# A nanobody against a helix and strand of polyhydroxyalkanoic acid synthase

A glutamate projected from a helix at the heart of this site, within reach of both CDR1 and CDR3 of the starting nanobody. The target was a polyhydroxyalkanoic acid synthase from Myxococcota, or possibly one domain of it. All structures and outcomes here were computed, not measured.

Target sequence: MGLKHEIHHGLEPDLAKKAIDKAMEAYSARFADYNPRFEWKSDSRGELGFKAKGVTVDGSIEIVGSKILVDLDVPFLLRVFKGKAMDVIDREVKKWVEKARNGEI

Starting nanobody: EVQLVESGGGLVQAGGSLRLSCAASGSTARIVIARWYRQAPGKQRELVASIDDGGTTTYVDSVKGRFTISRDNAENTLYLQMNSLKPEDTAVYYCWDLKQGRTVQGYWGQGTQVTVSS

Backbone model:
């Protein structure tokens, strides 16, 4: 069972997608040592991943209506880090959603 | 495929200067952040300098005033000008690019050795 968060966005779909792009840039820069990646798989769903201590963490971020759903599948060996990884993603997504609401992107 | 190749490392006396270069190839995706990292023997890799696509730079305190990161967008090349070198600067230096296109992904170079003798 992975770690899941819901974030309300209140944005048009294209702008929500742009906010997520910015959040994924910021997240990837913070975790440069962990080989981070992110890719949109559809208009509304992207897949993200990183590698820590040789172990891969996979996750997804999806726009569903007015919500953004973040899901991380954190292996048991990395469970002490799962809250921190989700907290960073959650903070960056919320930050860029707010910036988008304010016309700053 | 994206490849980053560092050059310009070498052996230099304390107080000297070196200019590192990092040439990127294999992708037309926009580089949104570019960085230099270094790793001294027995230590963890550390961030040295960063430059974003707006030209904003940051540096670790130990190199401020001595090192300058810059980027030539026309040549797709990242630079690190290292002045007033100290033995403590001895490390393998790595470039790192964060590219945004169809994916958001970071890429590492293989590293270049910088050795500063007293």

Numbering runs sequentially along each chain, without an antibody scheme. The glutamate was the target's Glu25, on a helical face with Asp21, Met24, Ser28 and Ala29. A loop bearing Ala32, Asp33 and Pro36 led into a strand with Arg37, Phe38 and Glu39. Every mutation was made in the nanobody, on the best design so far.

## 1. p.Leu98Val and p.Gly106Ser

In CDR3, Leu98 lay against the target's Glu25 and Ser28, while Gly106 grazed its Asn35 and Pro36. The takeaway for this pair was that predicted binding deteriorated sharply. No reliable pose emerged, and neither mutation could be blamed separately.

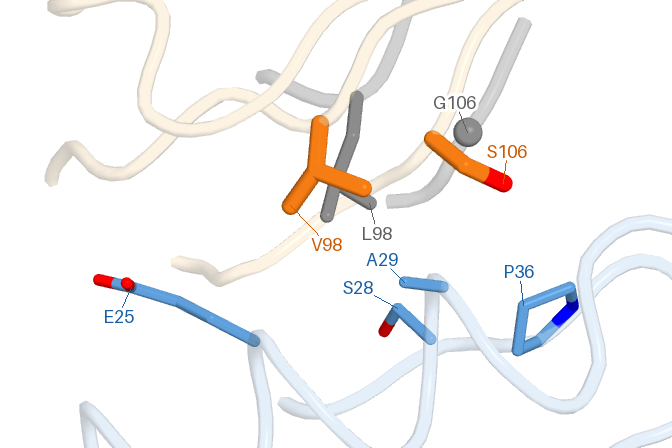
p.Leu98Val and p.Gly106Ser, with old side chains gray, new ones orange, and target Glu25, Ser28, Ala29 and Pro36 blue. In every panel, a dashed line is a polar contact in that particular model; the description keeps to bonds found in a majority of the models.

## 2. p.Trp96Tyr

Trp96 of CDR3 covered the target's Ala29 and Ala32. Predicted affinity after p.Trp96Tyr was greatly reduced. The mutant could not be placed with confidence. Alanines leave a shallow, nonpolar surface, which a broad indole probably covered better than a phenol could.

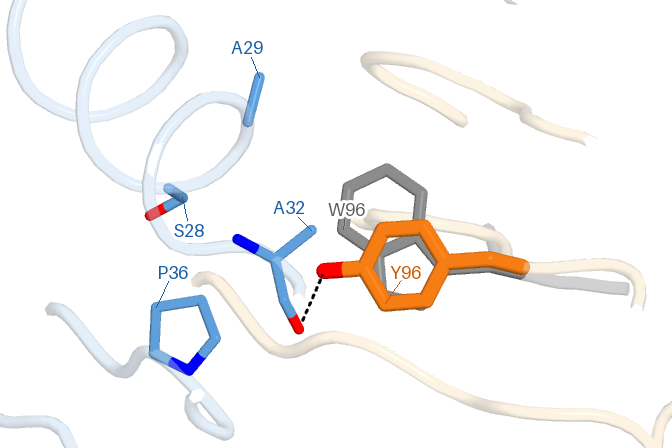
p.Trp96Tyr beside target Ser28, Ala29, Ala32 and Pro36.

## 3. p.Val32Tyr, p.Leu98Tyr and p.Gln105Val

Val32 of CDR1 and Leu98 both touched the target's Glu25, Leu98 also met its Ser28, and Gln105 brushed its Pro36. With all three replaced, modelled binding declined steeply. The pose was uncertain. The tyrosines may have crowded the helix, though no mutation was isolated.

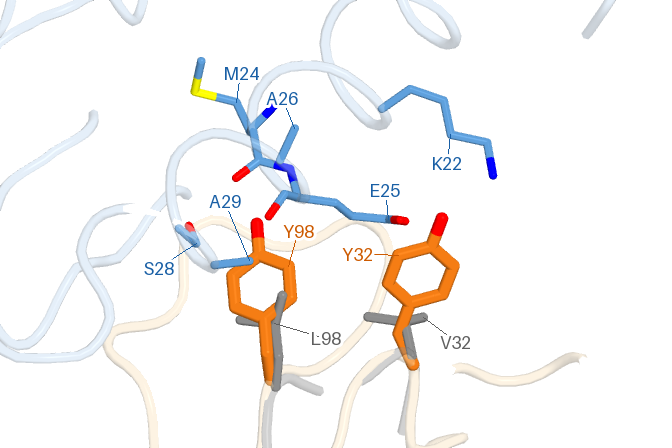
p.Leu98Tyr and p.Val32Tyr overlaid on the earlier pose, near target Glu25, Ser28 and Ala29.

## 4. p.Arg35Leu

Arg35 of CDR1 rested on the target's Ala29 and hydrogen-bonded to its backbone. The p.Arg35Leu binder was predicted to fall far short of the best design so far. It had no dependable pose. Carbonyls near a helix's end welcome donors, and leucine's side chain had none to offer.

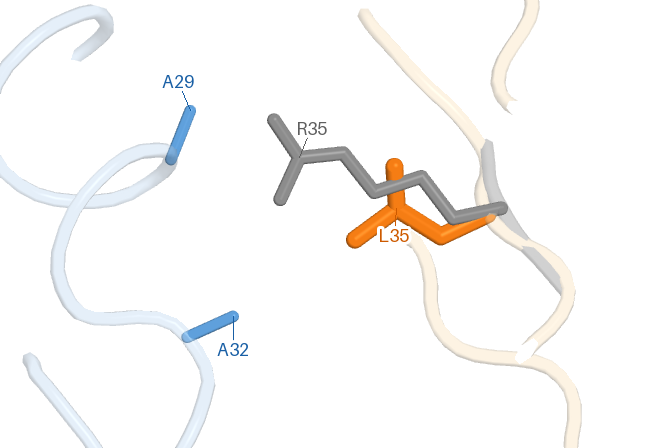
p.Arg35Leu overlaid on the earlier pose, with target Ala29 and Ala32.

## 5. p.Arg35Val

The same arginine, with its bond to the target's Ala29, became a small branched residue. In this mutant the computed interaction was severely weakened. Again no placement was convincing, suggesting that nonpolar contact could not replace arginine's reach and hydrogen bond.

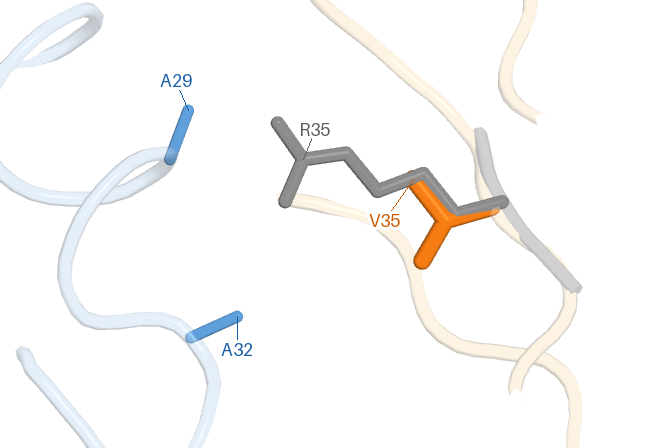
p.Arg35Val superimposed on the earlier pose, with target Ala29 and Ala32.

## 6. p.Leu98Ala, p.Arg102Lys and p.Gly106Phe

Leu98 sat on the target's Glu25 and Ser28, Arg102 skimmed its Glu39 and Trp40, and Gly106 skimmed its Asn35 and Pro36. Here, predicted binding deteriorated badly. No trustworthy complex formed. Lost packing at 98 and added bulk at 106 were both plausible causes.

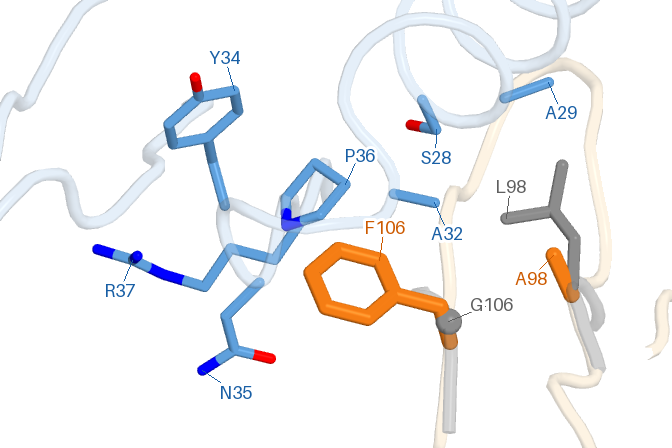
p.Gly106Phe and p.Leu98Ala overlaid on the earlier pose, near target Ser28, Ala29, Asn35 and Pro36.

## 7. p.Leu98Gly

This mutation alone removed the side chain lying on the target's Glu25 and Ser28. Expected affinity was much reduced. With no reliable pose to inspect, I inferred that leucine filled necessary space against the helix, although glycine may also have loosened CDR3.

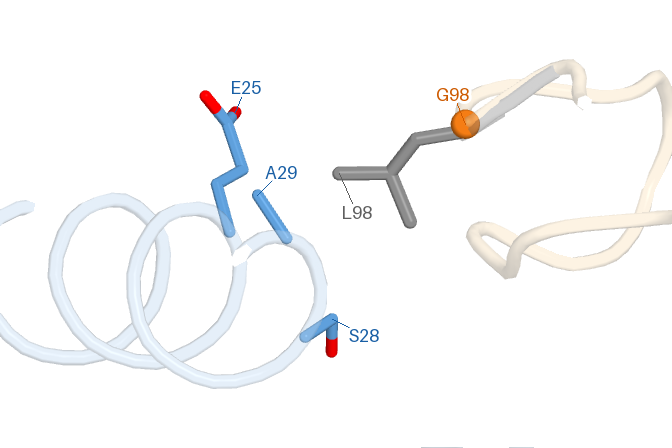
p.Leu98Gly superimposed on the earlier pose, facing target Glu25, Ser28 and Ala29.

## 8. p.Ile33Met, p.Gln100Arg and p.Gln105Leu

Ile33 of CDR1 grazed the target's Ala29, Gln100 touched and hydrogen-bonded to its Glu25, and Gln105 brushed its Pro36. When these mutations were introduced, predicted binding improved, and all three were carried forward.

Arg100 lay against the target's Asp21 and formed salt bridges with both Asp21 and Glu25, acids one helical turn apart. Leu105 settled against the target's Arg37, while Met33 still only grazed Ala29. The binder's Arg102 also gained a salt bridge, and its Thr103 a hydrogen bond, to the target's Glu39. Charge complementarity was an attractive explanation, but the credit belonged to the set.

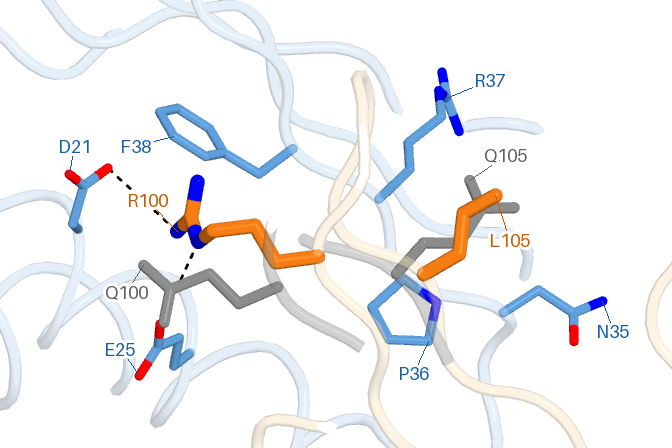
p.Gln100Arg and p.Gln105Leu with target Asp21, Glu25, Pro36 and Arg37.

## 9. p.Gly106Leu

Gly106 made only glancing contact with the target's Pro36. The leucine mutant was predicted to underperform the best design so far by a wide margin. Its pose was unresolved, perhaps because a bulky side chain had no room beside the target's loop.

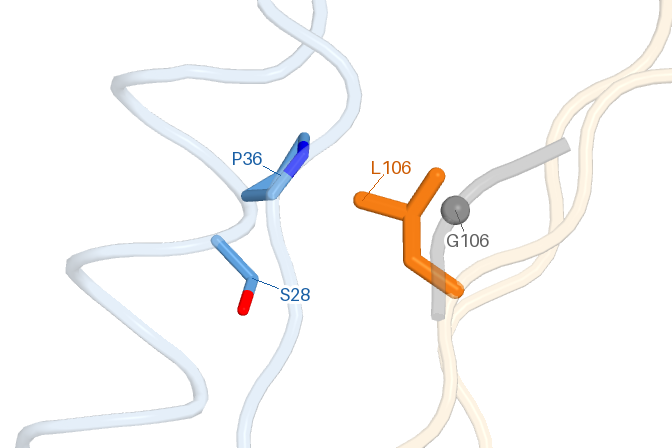
p.Gly106Leu near target Ser28 and Pro36.

## 10. p.Val104Asn

Val104 of CDR3 leaned on the target's Phe38, and their backbones were hydrogen-bonded. In the asparagine mutant, the modelled interaction was greatly weakened.

The backbone bond survived, but the side-chain packing did not. The binder's Arg100 lost the target's Asp21 and approached its like-charged Lys22, and the bond from Thr103 to the target's Glu39 disappeared. A polar amide apparently suited the aromatic surface poorly and unsettled neighboring contacts.

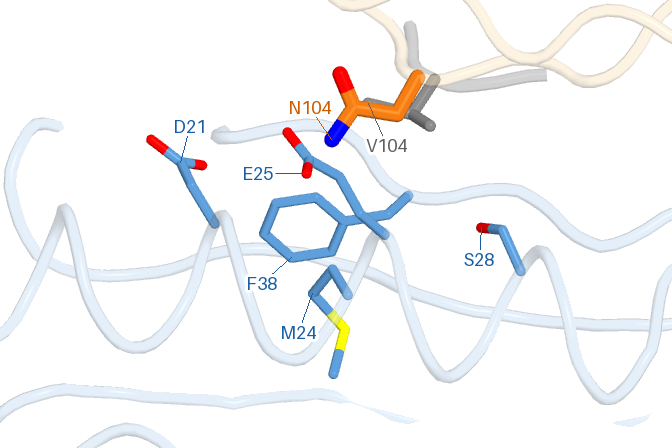
p.Val104Asn among target Asp21, Met24, Glu25, Ser28 and Phe38.

## 11. p.Trp96Val and p.Arg100Gly

Trp96 now covered the target's Ser28, Ala29 and Ala32, and Arg100 bridged its Asp21 and Glu25. The upshot of shrinking both was that computed binding deteriorated drastically. No credible pose remained. Either the lost ring or the lost charge might have been responsible.

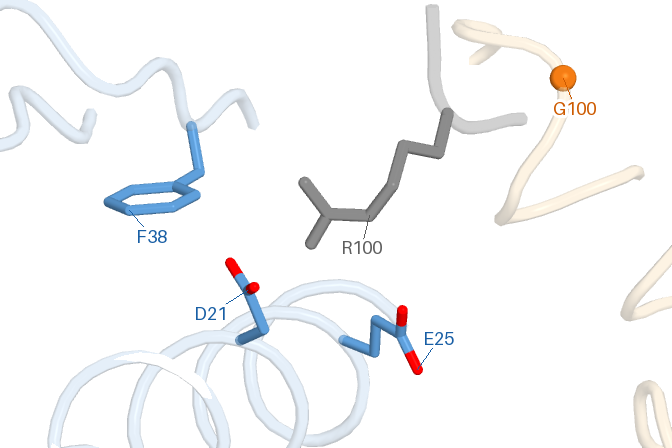
p.Arg100Gly overlaid on the earlier pose, with target Asp21, Glu25 and Phe38.

## 12. p.Val104Ile

Val104, resting on the target's Phe38 and bonded to its backbone, grew by one carbon. Predicted affinity was essentially unchanged, and valine stayed. Ile104 kept both interactions and reached the target's Met24. Hydrophobic character seemed sufficient to preserve the fit, but the added contact brought no clear benefit.

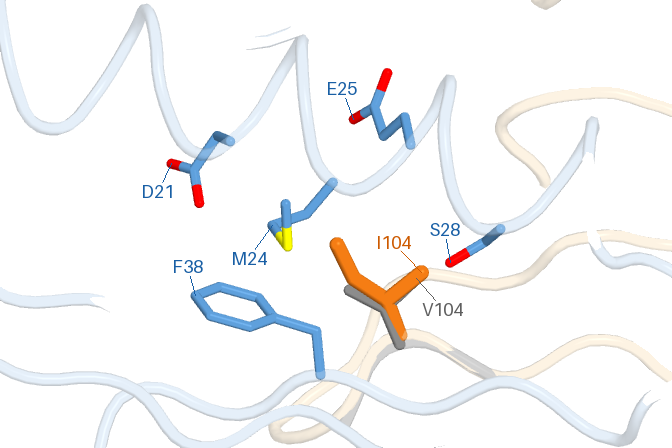
p.Val104Ile with target Met24, Glu25 and Phe38.

## 13. p.Leu98Val and p.Arg100Gly

Leu98 touched the target's Glu25 and Ser28, and Arg100 paired with its Asp21 and Glu25. With both shortened, modelled binding declined steeply.

Val98 retained only Glu25, which Gly100 scarcely reached. The binder's Arg102 traded its salt bridge with the target's Glu39 for hydrogen bonds to the backbone of Trp40, and Thr103 lost Glu39 too. A new salt bridge from binder Asp53 to target Lys22 evidently did not compensate for the looser hold on the helix.

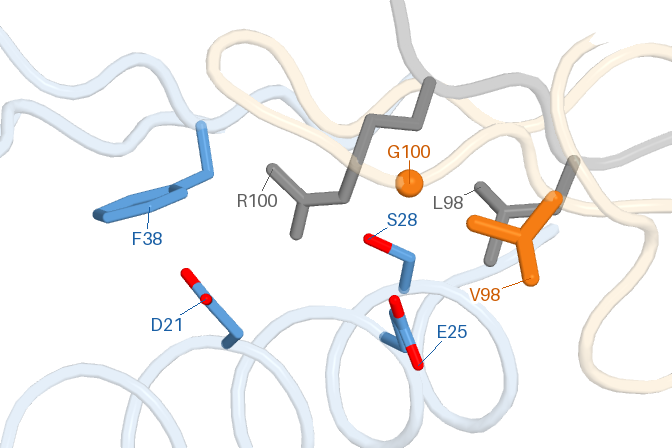
p.Leu98Val and p.Arg100Gly opposite target Asp21, Glu25, Ser28 and Phe38.

## 14. p.Arg35Val, p.Thr103Asn and p.Val104Ile

Arg35, Thr103 and Val104 were hydrogen-bonded to the target's Ala29, Glu39 and Phe38, respectively. This triple mutant was predicted to bind far less well than the best design so far.

The nanobody adopted a different pose, with Val35 on the target's Phe81, Asn103 on its Gly54, and Ile104 against its Val55, Leu77 and Leu78. Since p.Arg35Val alone had been damaging and p.Val104Ile neutral, I suspected the missing arginine, without clearing p.Thr103Asn.

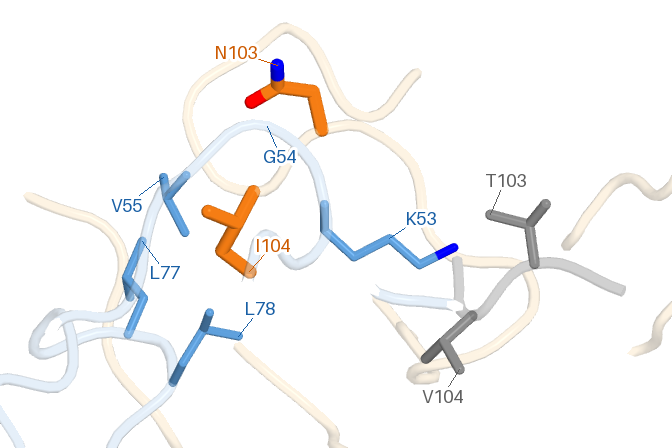
p.Val104Ile and p.Thr103Asn, with the old binder laid onto the new pose near target Gly54, Val55, Leu77 and Leu78.

## 15. p.Arg100Lys

Arg100 lay along the target's Asp21 and paired with both it and Glu25. In the lysine mutant, the predicted interaction was roughly preserved, and arginine was retained. Lys100 kept the salt bridges without the packing, suggesting that a long, positive side chain mattered more than the guanidinium itself.

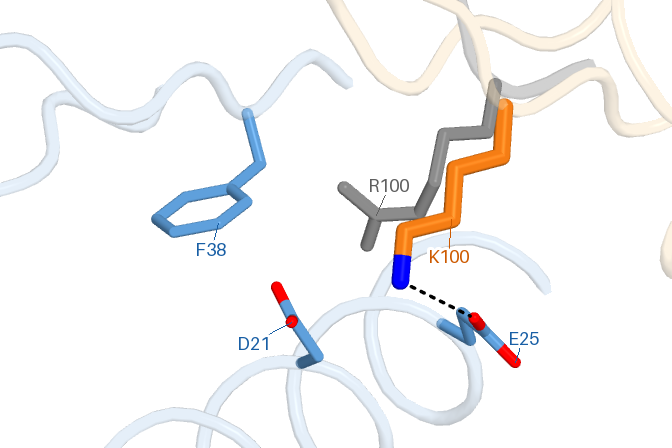
p.Arg100Lys with target Asp21, Glu25 and Phe38.

## 16. p.Lys99Arg and p.Gly106Ser

Lys99 had no persistent target contact, and Gly106 just brushed the target's Pro36. The result for this pair was that predicted binding improved, so both were kept.

Ser106 now nestled against Pro36, Arg99 still found no steady partner, and the binder's Trp108 lost contact with the target's Asp33. Serine may have filled a gap too tight for leucine, though an indirect contribution from Arg99 remained possible. In hindsight, p.Leu98Val looked the likelier culprit in the first mutant.

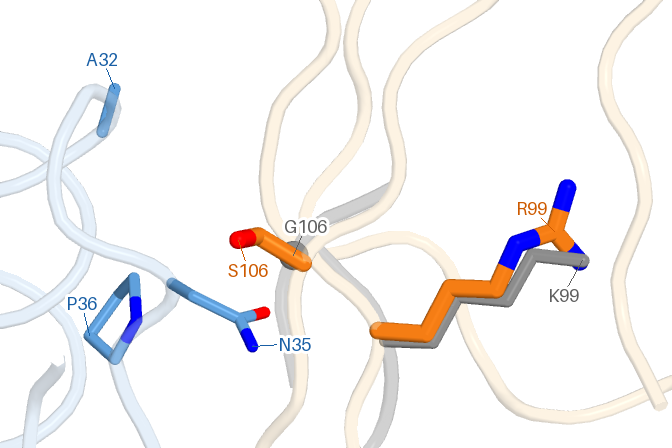
p.Gly106Ser and p.Lys99Arg with target Ala32, Asn35 and Pro36.

## 17. p.Trp96Ile, p.Leu98Trp and p.Val104Leu

Trp96 covered the target's Ala29 and Ala32, Leu98 its Glu25 and Ser28, and Val104 its Phe38. Computed affinity after this reshuffle was greatly reduced. The mutant lacked a believable pose. All three positions stayed hydrophobic, so shape probably mattered, but the individual effects could not be separated.

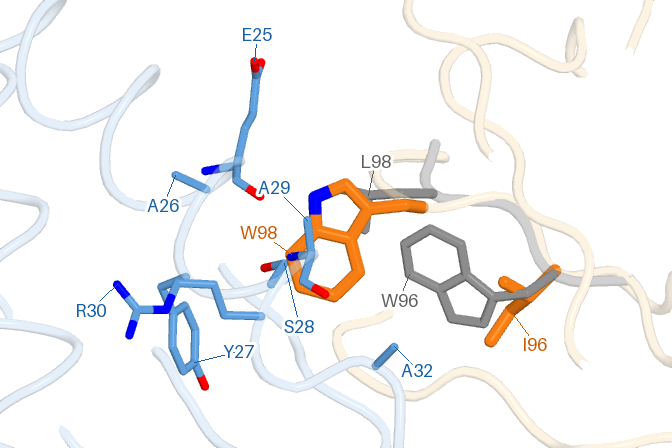
p.Leu98Trp and p.Trp96Ile overlaid on the earlier pose, against target Glu25, Ser28, Ala29 and Ala32.

## 18. p.Arg102Lys

In the best design so far, Arg102 rested against the target's Glu39. When lysine was introduced, predicted binding held about steady, and the mutation was not adopted. Lys102 touched Glu39 and formed a salt bridge with it, so either cation appeared adequate there.

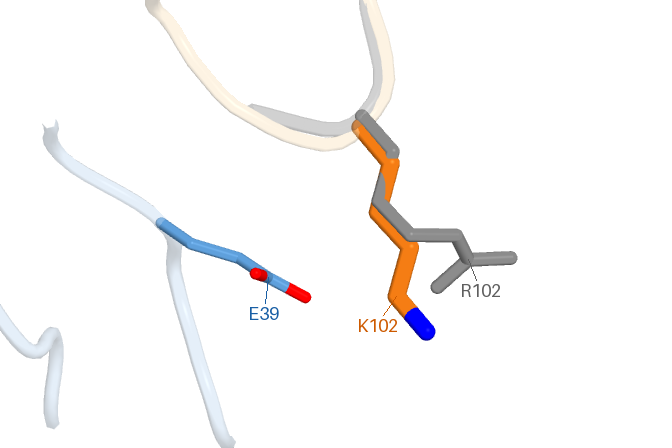
p.Arg102Lys beside target Glu39.

## 19. p.Val104Leu

Val104 still lay on the target's Phe38, with their backbones bonded. The p.Val104Leu binder was predicted to outbind the best design so far, and the mutation was kept.

Leu104 preserved those interactions and extended to the target's Met24 and Glu25, although the binder's Arg30 lost a salt bridge with Glu25. Isoleucine had also reached Met24 without benefit, in an earlier background, so leucine's more distant branch may have fitted better between helix and strand. This also shifted suspicion in mutant 17 toward positions 96 and 98.

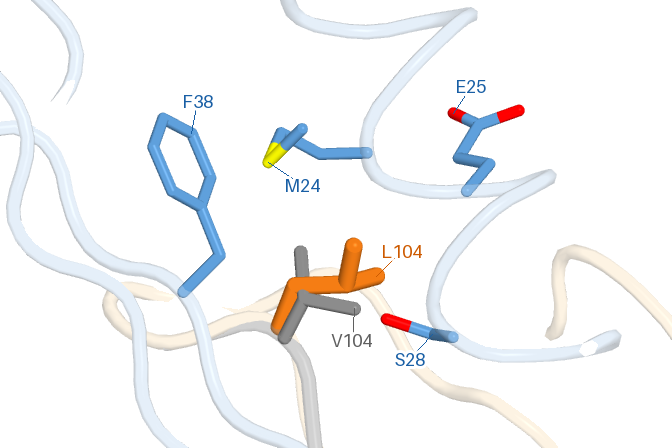
p.Val104Leu against target Met24, Glu25, Ser28 and Phe38.

## What this target wants from a binder

The best design overall carried p.Ile33Met, p.Lys99Arg, p.Gln100Arg, p.Val104Leu, p.Gln105Leu and p.Gly106Ser. It had a confidently modelled interface and was predicted to bind far better than the starting nanobody.

Final nanobody: EVQLVESGGGLVQAGGSLRLSCAASGSTARIVMARWYRQAPGKQRELVASIDDGGTTTYVDSVKGRFTISRDNAENTLYLQMNSLKPEDTAVYYCWDLRRGRTLLSYWGQGTQVTVSS

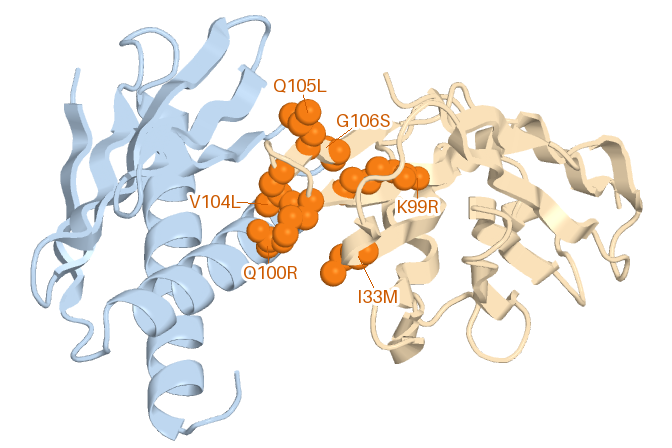
The final complex, with the target pale blue, the binder pale orange, and side chains that differ from the start as orange spheres.

Along the helix, the predictions favored keeping the binder's Trp96 over the target's Ala29 and Ala32, Leu98 against Glu25 and Ser28, and Arg35 bonded to the Ala29 backbone. Position 100 was best served by arginine or lysine spanning the target's Asp21 and Glu25.

Along the strand, they favored a hydrophobic residue at binder position 104, preferably leucine, bonded to the target's Phe38 backbone and reaching Met24. Either cation at 102 suited the target's Glu39, which Thr103 also hydrogen-bonded. Leu105 on the target's Arg37 and a small Ser106 by its Pro36 belonged to favorable combinations, though neither was tested alone. The binder's framework Arg45 and Trp108, never mutated, held the target's Asp33 and Ala32, respectively.

The predictions disfavored shrinking Trp96 or Leu98, replacing Arg35 with an aliphatic residue, and putting a polar amide at 104 or bulk at 106. Aromatics at 98 and glycine at 100 also looked risky, although they appeared only alongside other mutations.